A tyrosine, with its broad aromatic ring and polar tip, stands out on one strand of our target, a cupin domain protein from Gimesia.

The target reads: MDKEPQPLSDASHLYEVERTQFHAQRPGFRIIELQISPTQSVPWHYHNHIQDTFYVIEGALKIYVQDPEEEITLAAGETFSVRPRRPHLVTNAGTTSTTFLVLQGIGEYDFVPLNEHGQ

The starting design, a 68-residue minibinder, reads: MIVRDEINLSGLNLVIEFDEETGRFPGFSARTDGKRYEKEIDPSDDESDDDNEDALLQFLIDFLRANR

Here is the predicted structure of the unmutated complex.
Amino acid sequence: MDKEPQPLSDASHLYEVERTQFHAQRPGFRIIELQISPTQSVPWHYHNHIQDTFYVIEGALKIYVQDPEEEITLAAGETFSVRPRRPHLVTNAGTTSTTFLVLQGIGEYDFVPLNEHGQ
Amino acid sequence: MIVRDEINLSGLNLVIEFDEETGRFPGFSARTDGKRYEKEIDPSDDESDDDNEDALLQFLIDFLRANR
């Protein structure tokens, strides 16, 4: 019996967002626009091969990472990159909806979910 | 065959070319029109580069940082 989460090729069933739009989806990279409410988040996870780069269009993000532990706040126009295999949790830092891009690459997309403690 | 993904975000225009035959990205360009300036970058100008996909990612990050 498999007790650990398996890498997923599609994580859309694991969390809710207000809106998703793929701007590009090619072998090796994706550009996704997400909109999340103040109570929605992308739960703790990591990717085995790709780097995530976040770019805030409107609102603000609070990103929690591990290895090492850091807490990053991004305002509109700011970016932050998360290297492969670095656990991260993406939350809305404000009281209104936040819209942001996620540039994902280079490599095969996967999503490895973690528990509420990032493990 | 070269296909193009065009992305328009609040005065930002990104065009990414993808070659379906080779699986590589022969051309990247970015323009910003919302603040009365344009910037066009062609990262495929280098000779053969096996890290073509890394060049795309770095180009996009650099463009976004420069236009925040």

Nothing here is measured in a laboratory: every structure is computed, and every outcome is a prediction drawn from it. Edits are always to the binder. Each variant is compared with the parent sequence, meaning the best design so far.

## Position 65

Q: Is R to L at position 65 likely to gain or lose affinity?

A: It is predicted to lose affinity. The edit replaces a charged side chain on the helix with a greasy one. Neither version settles convincingly on the target, so contacts cannot explain the loss.

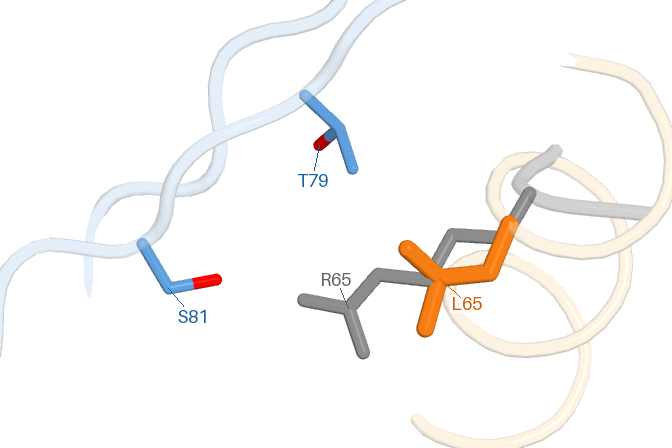
R to L at position 65 near target T79 and S81, with the old side chain gray, the new one orange and target residues blue. The close-ups each come from a single predicted structure, whose polar contacts are dashed; a bond that most other predictions lack is treated as absent in the text.

## Positions 7, 25 and 64

Q: Do we keep or cut I to N at position 7, F to A at position 25 and L to F at position 64?

A: Cut; predicted binding worsens. The first strand and a loop lose hydrophobic side chains while the helix gains a ring. With no reliable placement before or after, the cause stays open.

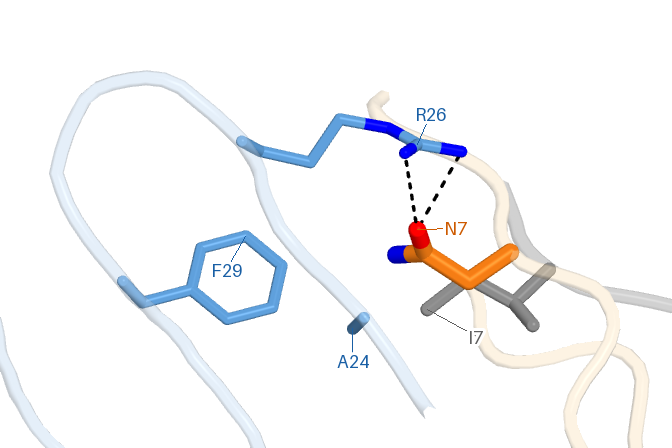
I to N at position 7 near target A24, R26 and F29, with the old binder overlaid on the new pose.

## Position 9

Q: Could L to I at position 9 weaken the interaction?

A: Unlikely; it is predicted to strengthen it. The binder now takes up a definite position, with I9, on its first strand, against target H23 and L101. Isoleucine branches close to the backbone and suits strands, which may help present this edge to the target. This variant becomes the parent sequence.

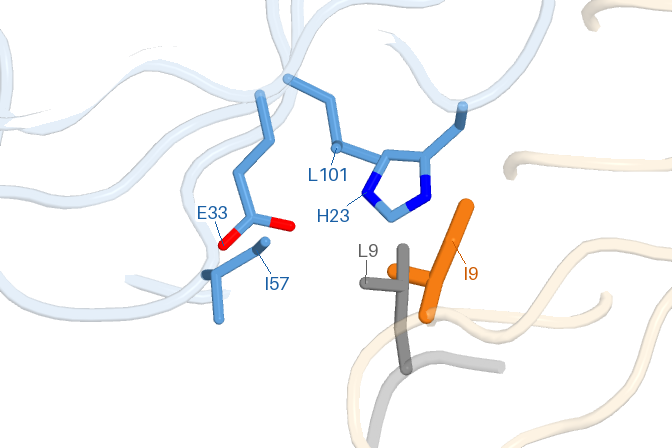
L to I at position 9 with target H23, E33, I57 and L101.

## Positions 25 and 65

Q: What should F to H at position 25 and R to Q at position 65 do to binding?

A: They are expected to weaken it. In the parent sequence, loop residue F25 lies against target F29 and I106, and R65 hydrogen-bonds to the backbone of target G77. The variant has no dependable placement. Histidine is more polar and glutamine shorter than what they replace, so either could be responsible.

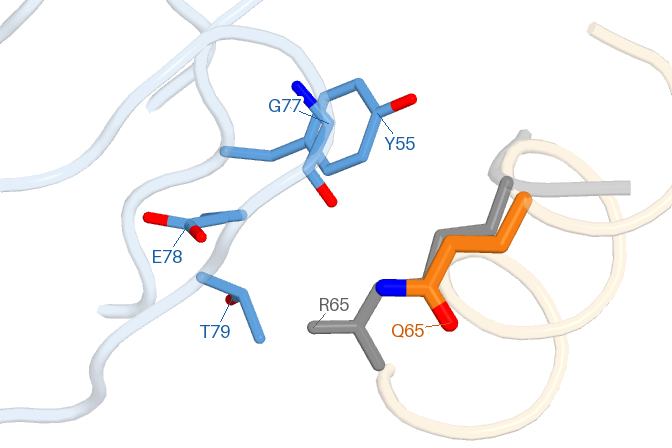
R to Q at position 65, overlaid on the earlier pose, with target Y55, G77, E78 and T79.

## Positions 25, 60 and 64

Q: Would F to R at position 25, L to N at position 60 and L to Y at position 64 raise or lower affinity?

A: Predicted affinity falls sharply. Besides F25's contacts, the parent sequence has helix residues L60 on target L103 and L64 on target Y55. All three edits bring polar groups to largely hydrophobic contacts, which plausibly explains why the binder no longer docks convincingly.

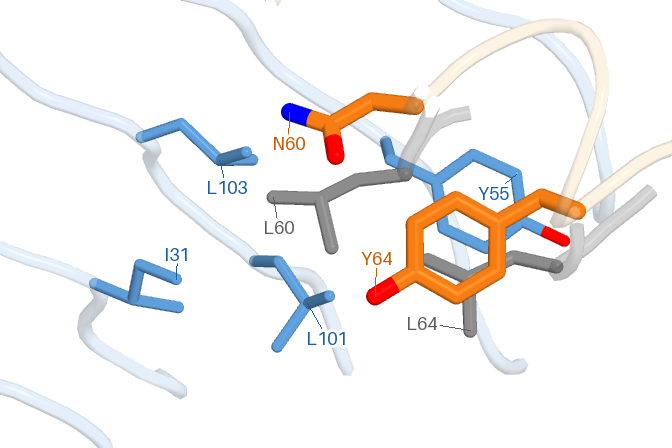
L to Y at position 64 and L to N at position 60, overlaid on the earlier pose, with target I31, Y55, L101 and L103.

## Positions 56 and 68

Q: What is the call on L to F at position 56 and R to V at position 68?

A: Cut; modelled binding worsens. L56 on the helix meets target F29, and the terminal R68 rests on target A76 and G77. After the edits, the placement is uncertain. The ring may crowd F29, or valine may lack arginine's reach.

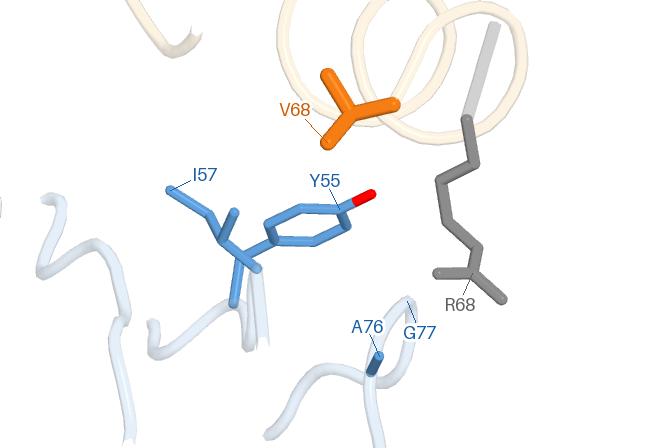
R to V at position 68 with target Y55, I57, A76 and G77.

## Positions 7 and 32

Q: Might I to M at position 7 and T to A at position 32 loosen the interaction?

A: Unlikely; the prediction is stronger binding. I7 touches target H23, while the longer, flexible M7 also reaches target I31. Position 32, on the third strand, has no lasting contact either way. Methionine is the likelier contributor, though it is not tested alone. Both edits carry forward.

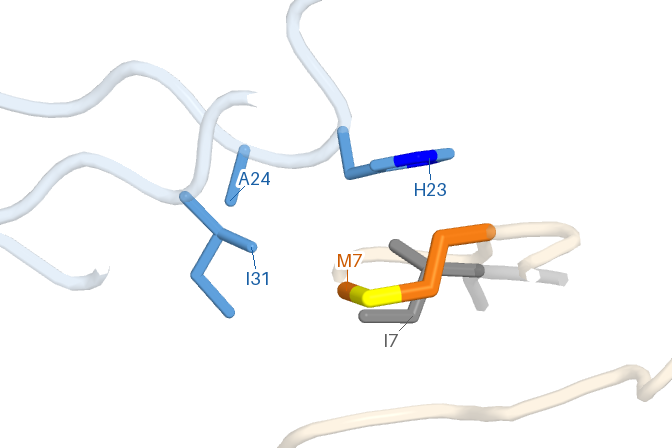
I to M at position 7 with target H23, A24 and I31.

## Positions 7, 53 and 68

Q: What would you expect from M to N at position 7, E to K at position 53 and R to Q at position 68?

A: Weaker binding is predicted, and the docking becomes unreliable. Short, polar asparagine is a poor substitute for M7 against target H23 and I31. Helix residue E53, which touches target I106 and hydrogen-bonds to its backbone, reverses charge, and R68, on target A76, shortens. Any of these might matter.

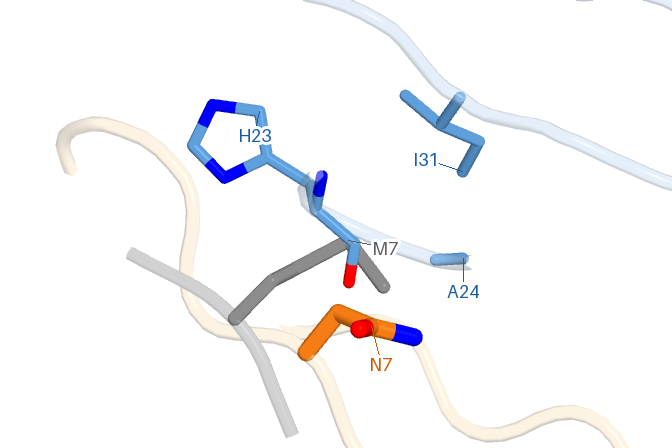
M to N at position 7 with target H23, A24 and I31.

## Positions 4 and 57

Q: Are R to K at position 4 and L to H at position 57 likely to gain or lose affinity?

A: Likely neither; predicted affinity holds. Either basic residue on the first strand only grazes target R26. On the helix, histidine takes over leucine's contact with target L103, which binder I61 now also meets. The exchange looks roughly even, and the parent sequence stays.

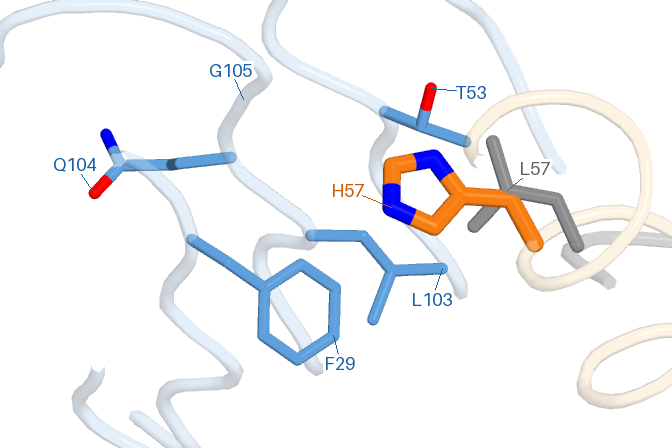
L to H at position 57 with target F29, T53, L103, Q104 and G105.

## Positions 50 and 53

Q: Keep, cut or indifferent: D to E at position 50 and E to A at position 53?

A: Keep; computed binding improves. Both sit on the helix. E50 just brushes target I106, with which D50 had no steady contact. A53 gives up the backbone hydrogen bond but still lies against I106. A small, helix-favoring residue may suit that hydrophobic neighbor better than a charged one. Both edits join the parent sequence.

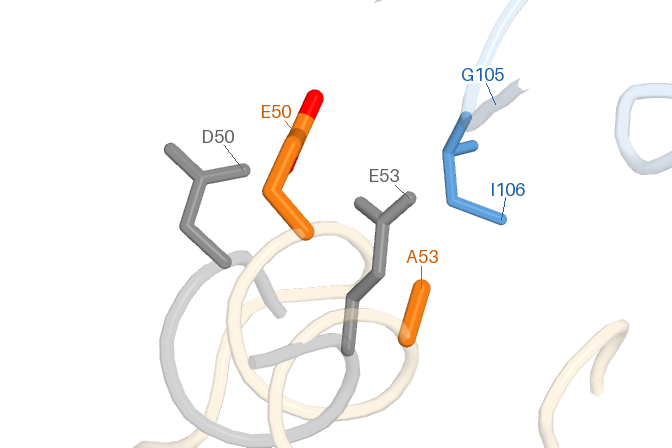
E to A at position 53 and D to E at position 50 with target G105 and I106.

## Position 28

Q: Could F to V at position 28 weaken the interaction?

A: Unlikely; predicted binding stays similar. This third-strand position makes no sustained contact with the target in either form. The edit is not carried forward.

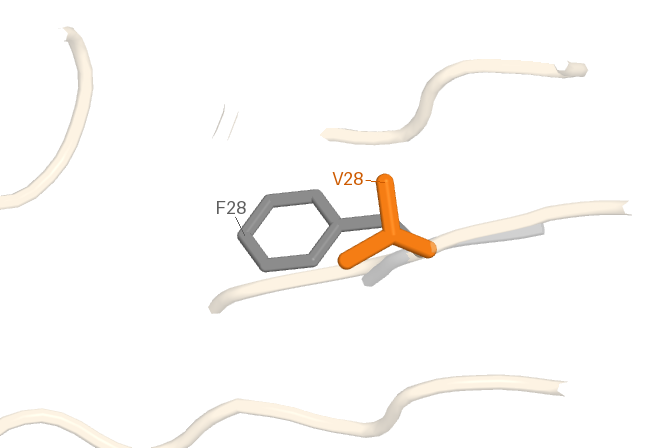
F to V at position 28, with no target residue close enough to draw.

## Positions 54 and 57

Q: How should D to Q at position 54 and L to H at position 57 affect binding?

A: They are expected to strengthen it. D54 scarcely reaches target Q51, whereas the longer Q54 hydrogen-bonds to it. H57 keeps target L103 and trades T53 for F29 and Q104. Elsewhere, binder F18, F25 and A53 gain target P27, R26 and F29 respectively, while binder V3 leaves R26.

Histidine brought no gain in its earlier pairing, so glutamine, or the combination in this newer background, probably matters. Both edits are kept.

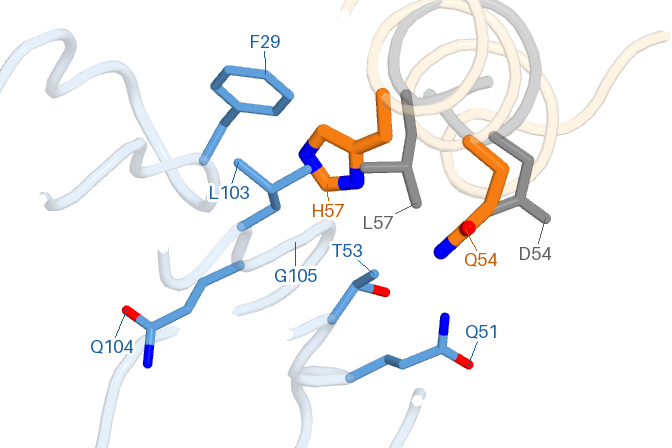
L to H at position 57 and D to Q at position 54 with target F29, Q51, T53, L103, Q104 and G105.

## Positions 60 and 64

Q: Does affinity rise or fall with L to F at position 60 and L to Q at position 64?

A: It is predicted to fall steeply. F60 spreads from target L103 to Y55 and L101, while Q64 leaves Y55 to touch target E78 and hydrogen-bond with T79. The whole binder shifts, making some new contacts but undoing those just gained by F18, F25 and A53. New contacts, it seems, need not repay a disturbed fit.

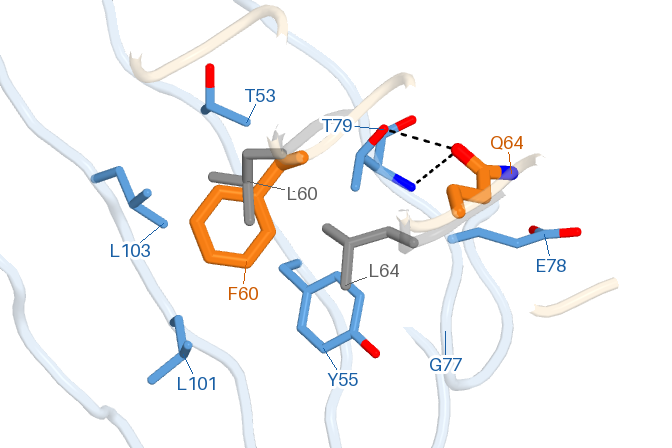
L to F at position 60 and L to Q at position 64, with the old binder overlaid on the new pose, near target Y55, E78, T79, L101 and L103.

## Position 18

Q: Do we keep or cut F to M at position 18?

A: Cut; predicted binding is far worse. On the second strand, F18 lies against target R26 and P27, and methionine retains only R26. Binder F25 also loses R26 and A53 loses target F29, although V3 returns to R26. Aromatic rings stack well on proline, and this lone edit suggests the ring steadies the surrounding interface.

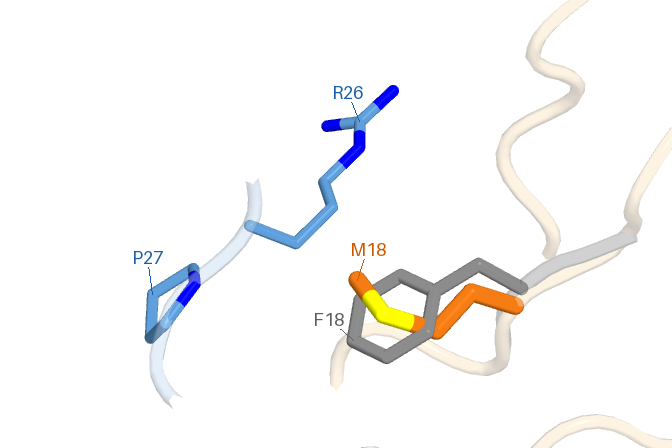
F to M at position 18 with target R26 and P27.

## Positions 4, 47 and 56

Q: Could R to K at position 4, E to L at position 47 and L to V at position 56 weaken the interaction?

A: Unlikely; modelled binding strengthens. K4 makes a glancing contact with target R26, and loop position 47 stays off the interface. V56 keeps target F29, and binder L60 now reaches target I31. The smaller valine may let the helix settle, but its share is not isolated. All three edits carry forward.

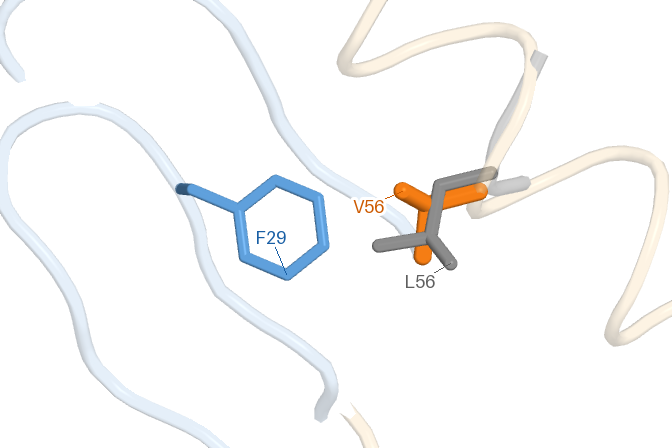
L to V at position 56 with target F29.

## Positions 60, 64 and 68

Q: What do you expect of L to I at position 60, L to A at position 64 and R to M at position 68?

A: Much weaker predicted binding. I60 keeps target I31 but loses L103, A64 offers target Y55 only a methyl group, and M68 moves from target A76 and G77 to I57. Binder M7 regains target I31, but D5 loses A24, I61 loses T79, and the bond from Q54 to Q51 breaks. Hydrophobicity alone appears insufficient without the matching shape.

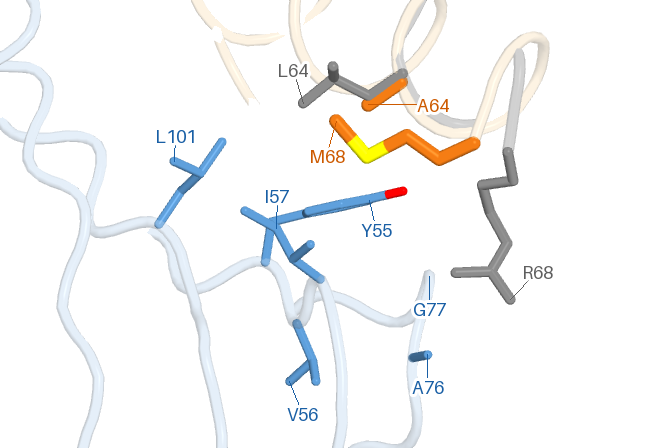
R to M at position 68 and L to A at position 64 with target Y55, I57, A76 and G77.

## Positions 41, 43 and 44

Q: Is affinity likely to change with I to L at position 41, P to A at position 43 and S to E at position 44?

A: Probably not; predicted affinity holds. These loop residues form no steady target contacts before or after. The hydrogen bond from binder Q54 to target Q51 drops out at no evident cost, a caution against crediting it too heavily. The parent sequence stays.

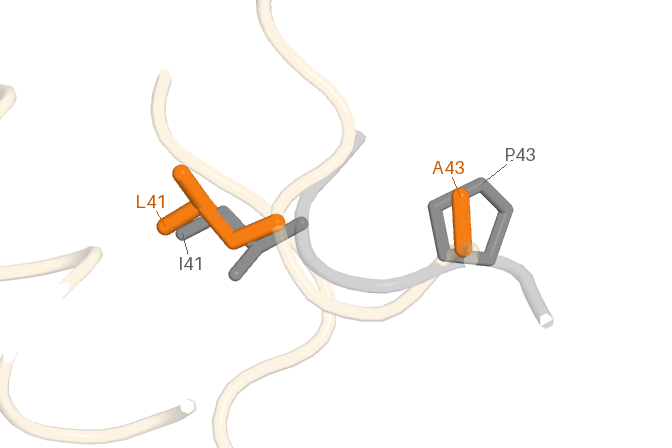
I to L at position 41 and P to A at position 43, with no target residue close enough to draw.

## What this target wants

The best design comes from the variant that edits positions 4, 47 and 56. It has a confidently modelled interface and is predicted to bind far better than the start.

Its sequence is: MIVKDEMNISGLNLVIEFDEETGRFPGFSARADGKRYEKEIDPSDDLSDEDNAQAVHQFLIDFLRANR

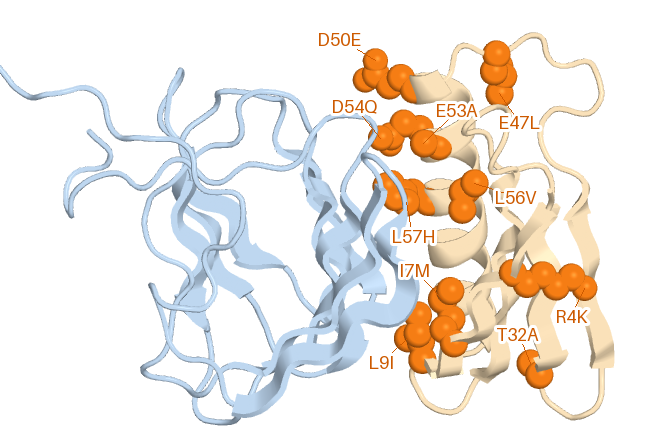
The final complex, with the target pale blue, the binder pale orange and side chains that differ from the start as orange spheres.

The predictions favor a largely hydrophobic face built from the binder's strands and helix. Single edits give the clearest evidence: isoleucine at position 9 against target H23 and L101, and phenylalanine at position 18 against target R26 and P27. Nearby, binder M7 meets H23, F25 meets R26 and F29, and D5 forms a salt bridge with R26.

On the helix, where the evidence comes mostly from combined edits, they favor small residues at positions 53 and 56 beside target F29, then Q54 bonding to target Q51 and G105, and H57 against target F29, L103 and Q104. Binder L60, I61 and L64 cover the patch around target L103 and Y55, while the long arginines at positions 65 and 68 reach target G77.

The predictions argue against losing the ring at position 18 and, less directly, against asparagine at position 7, small or polar residues at position 25, extra bulk at position 56, and replacing the leucines at positions 60 and 64 or the final arginines.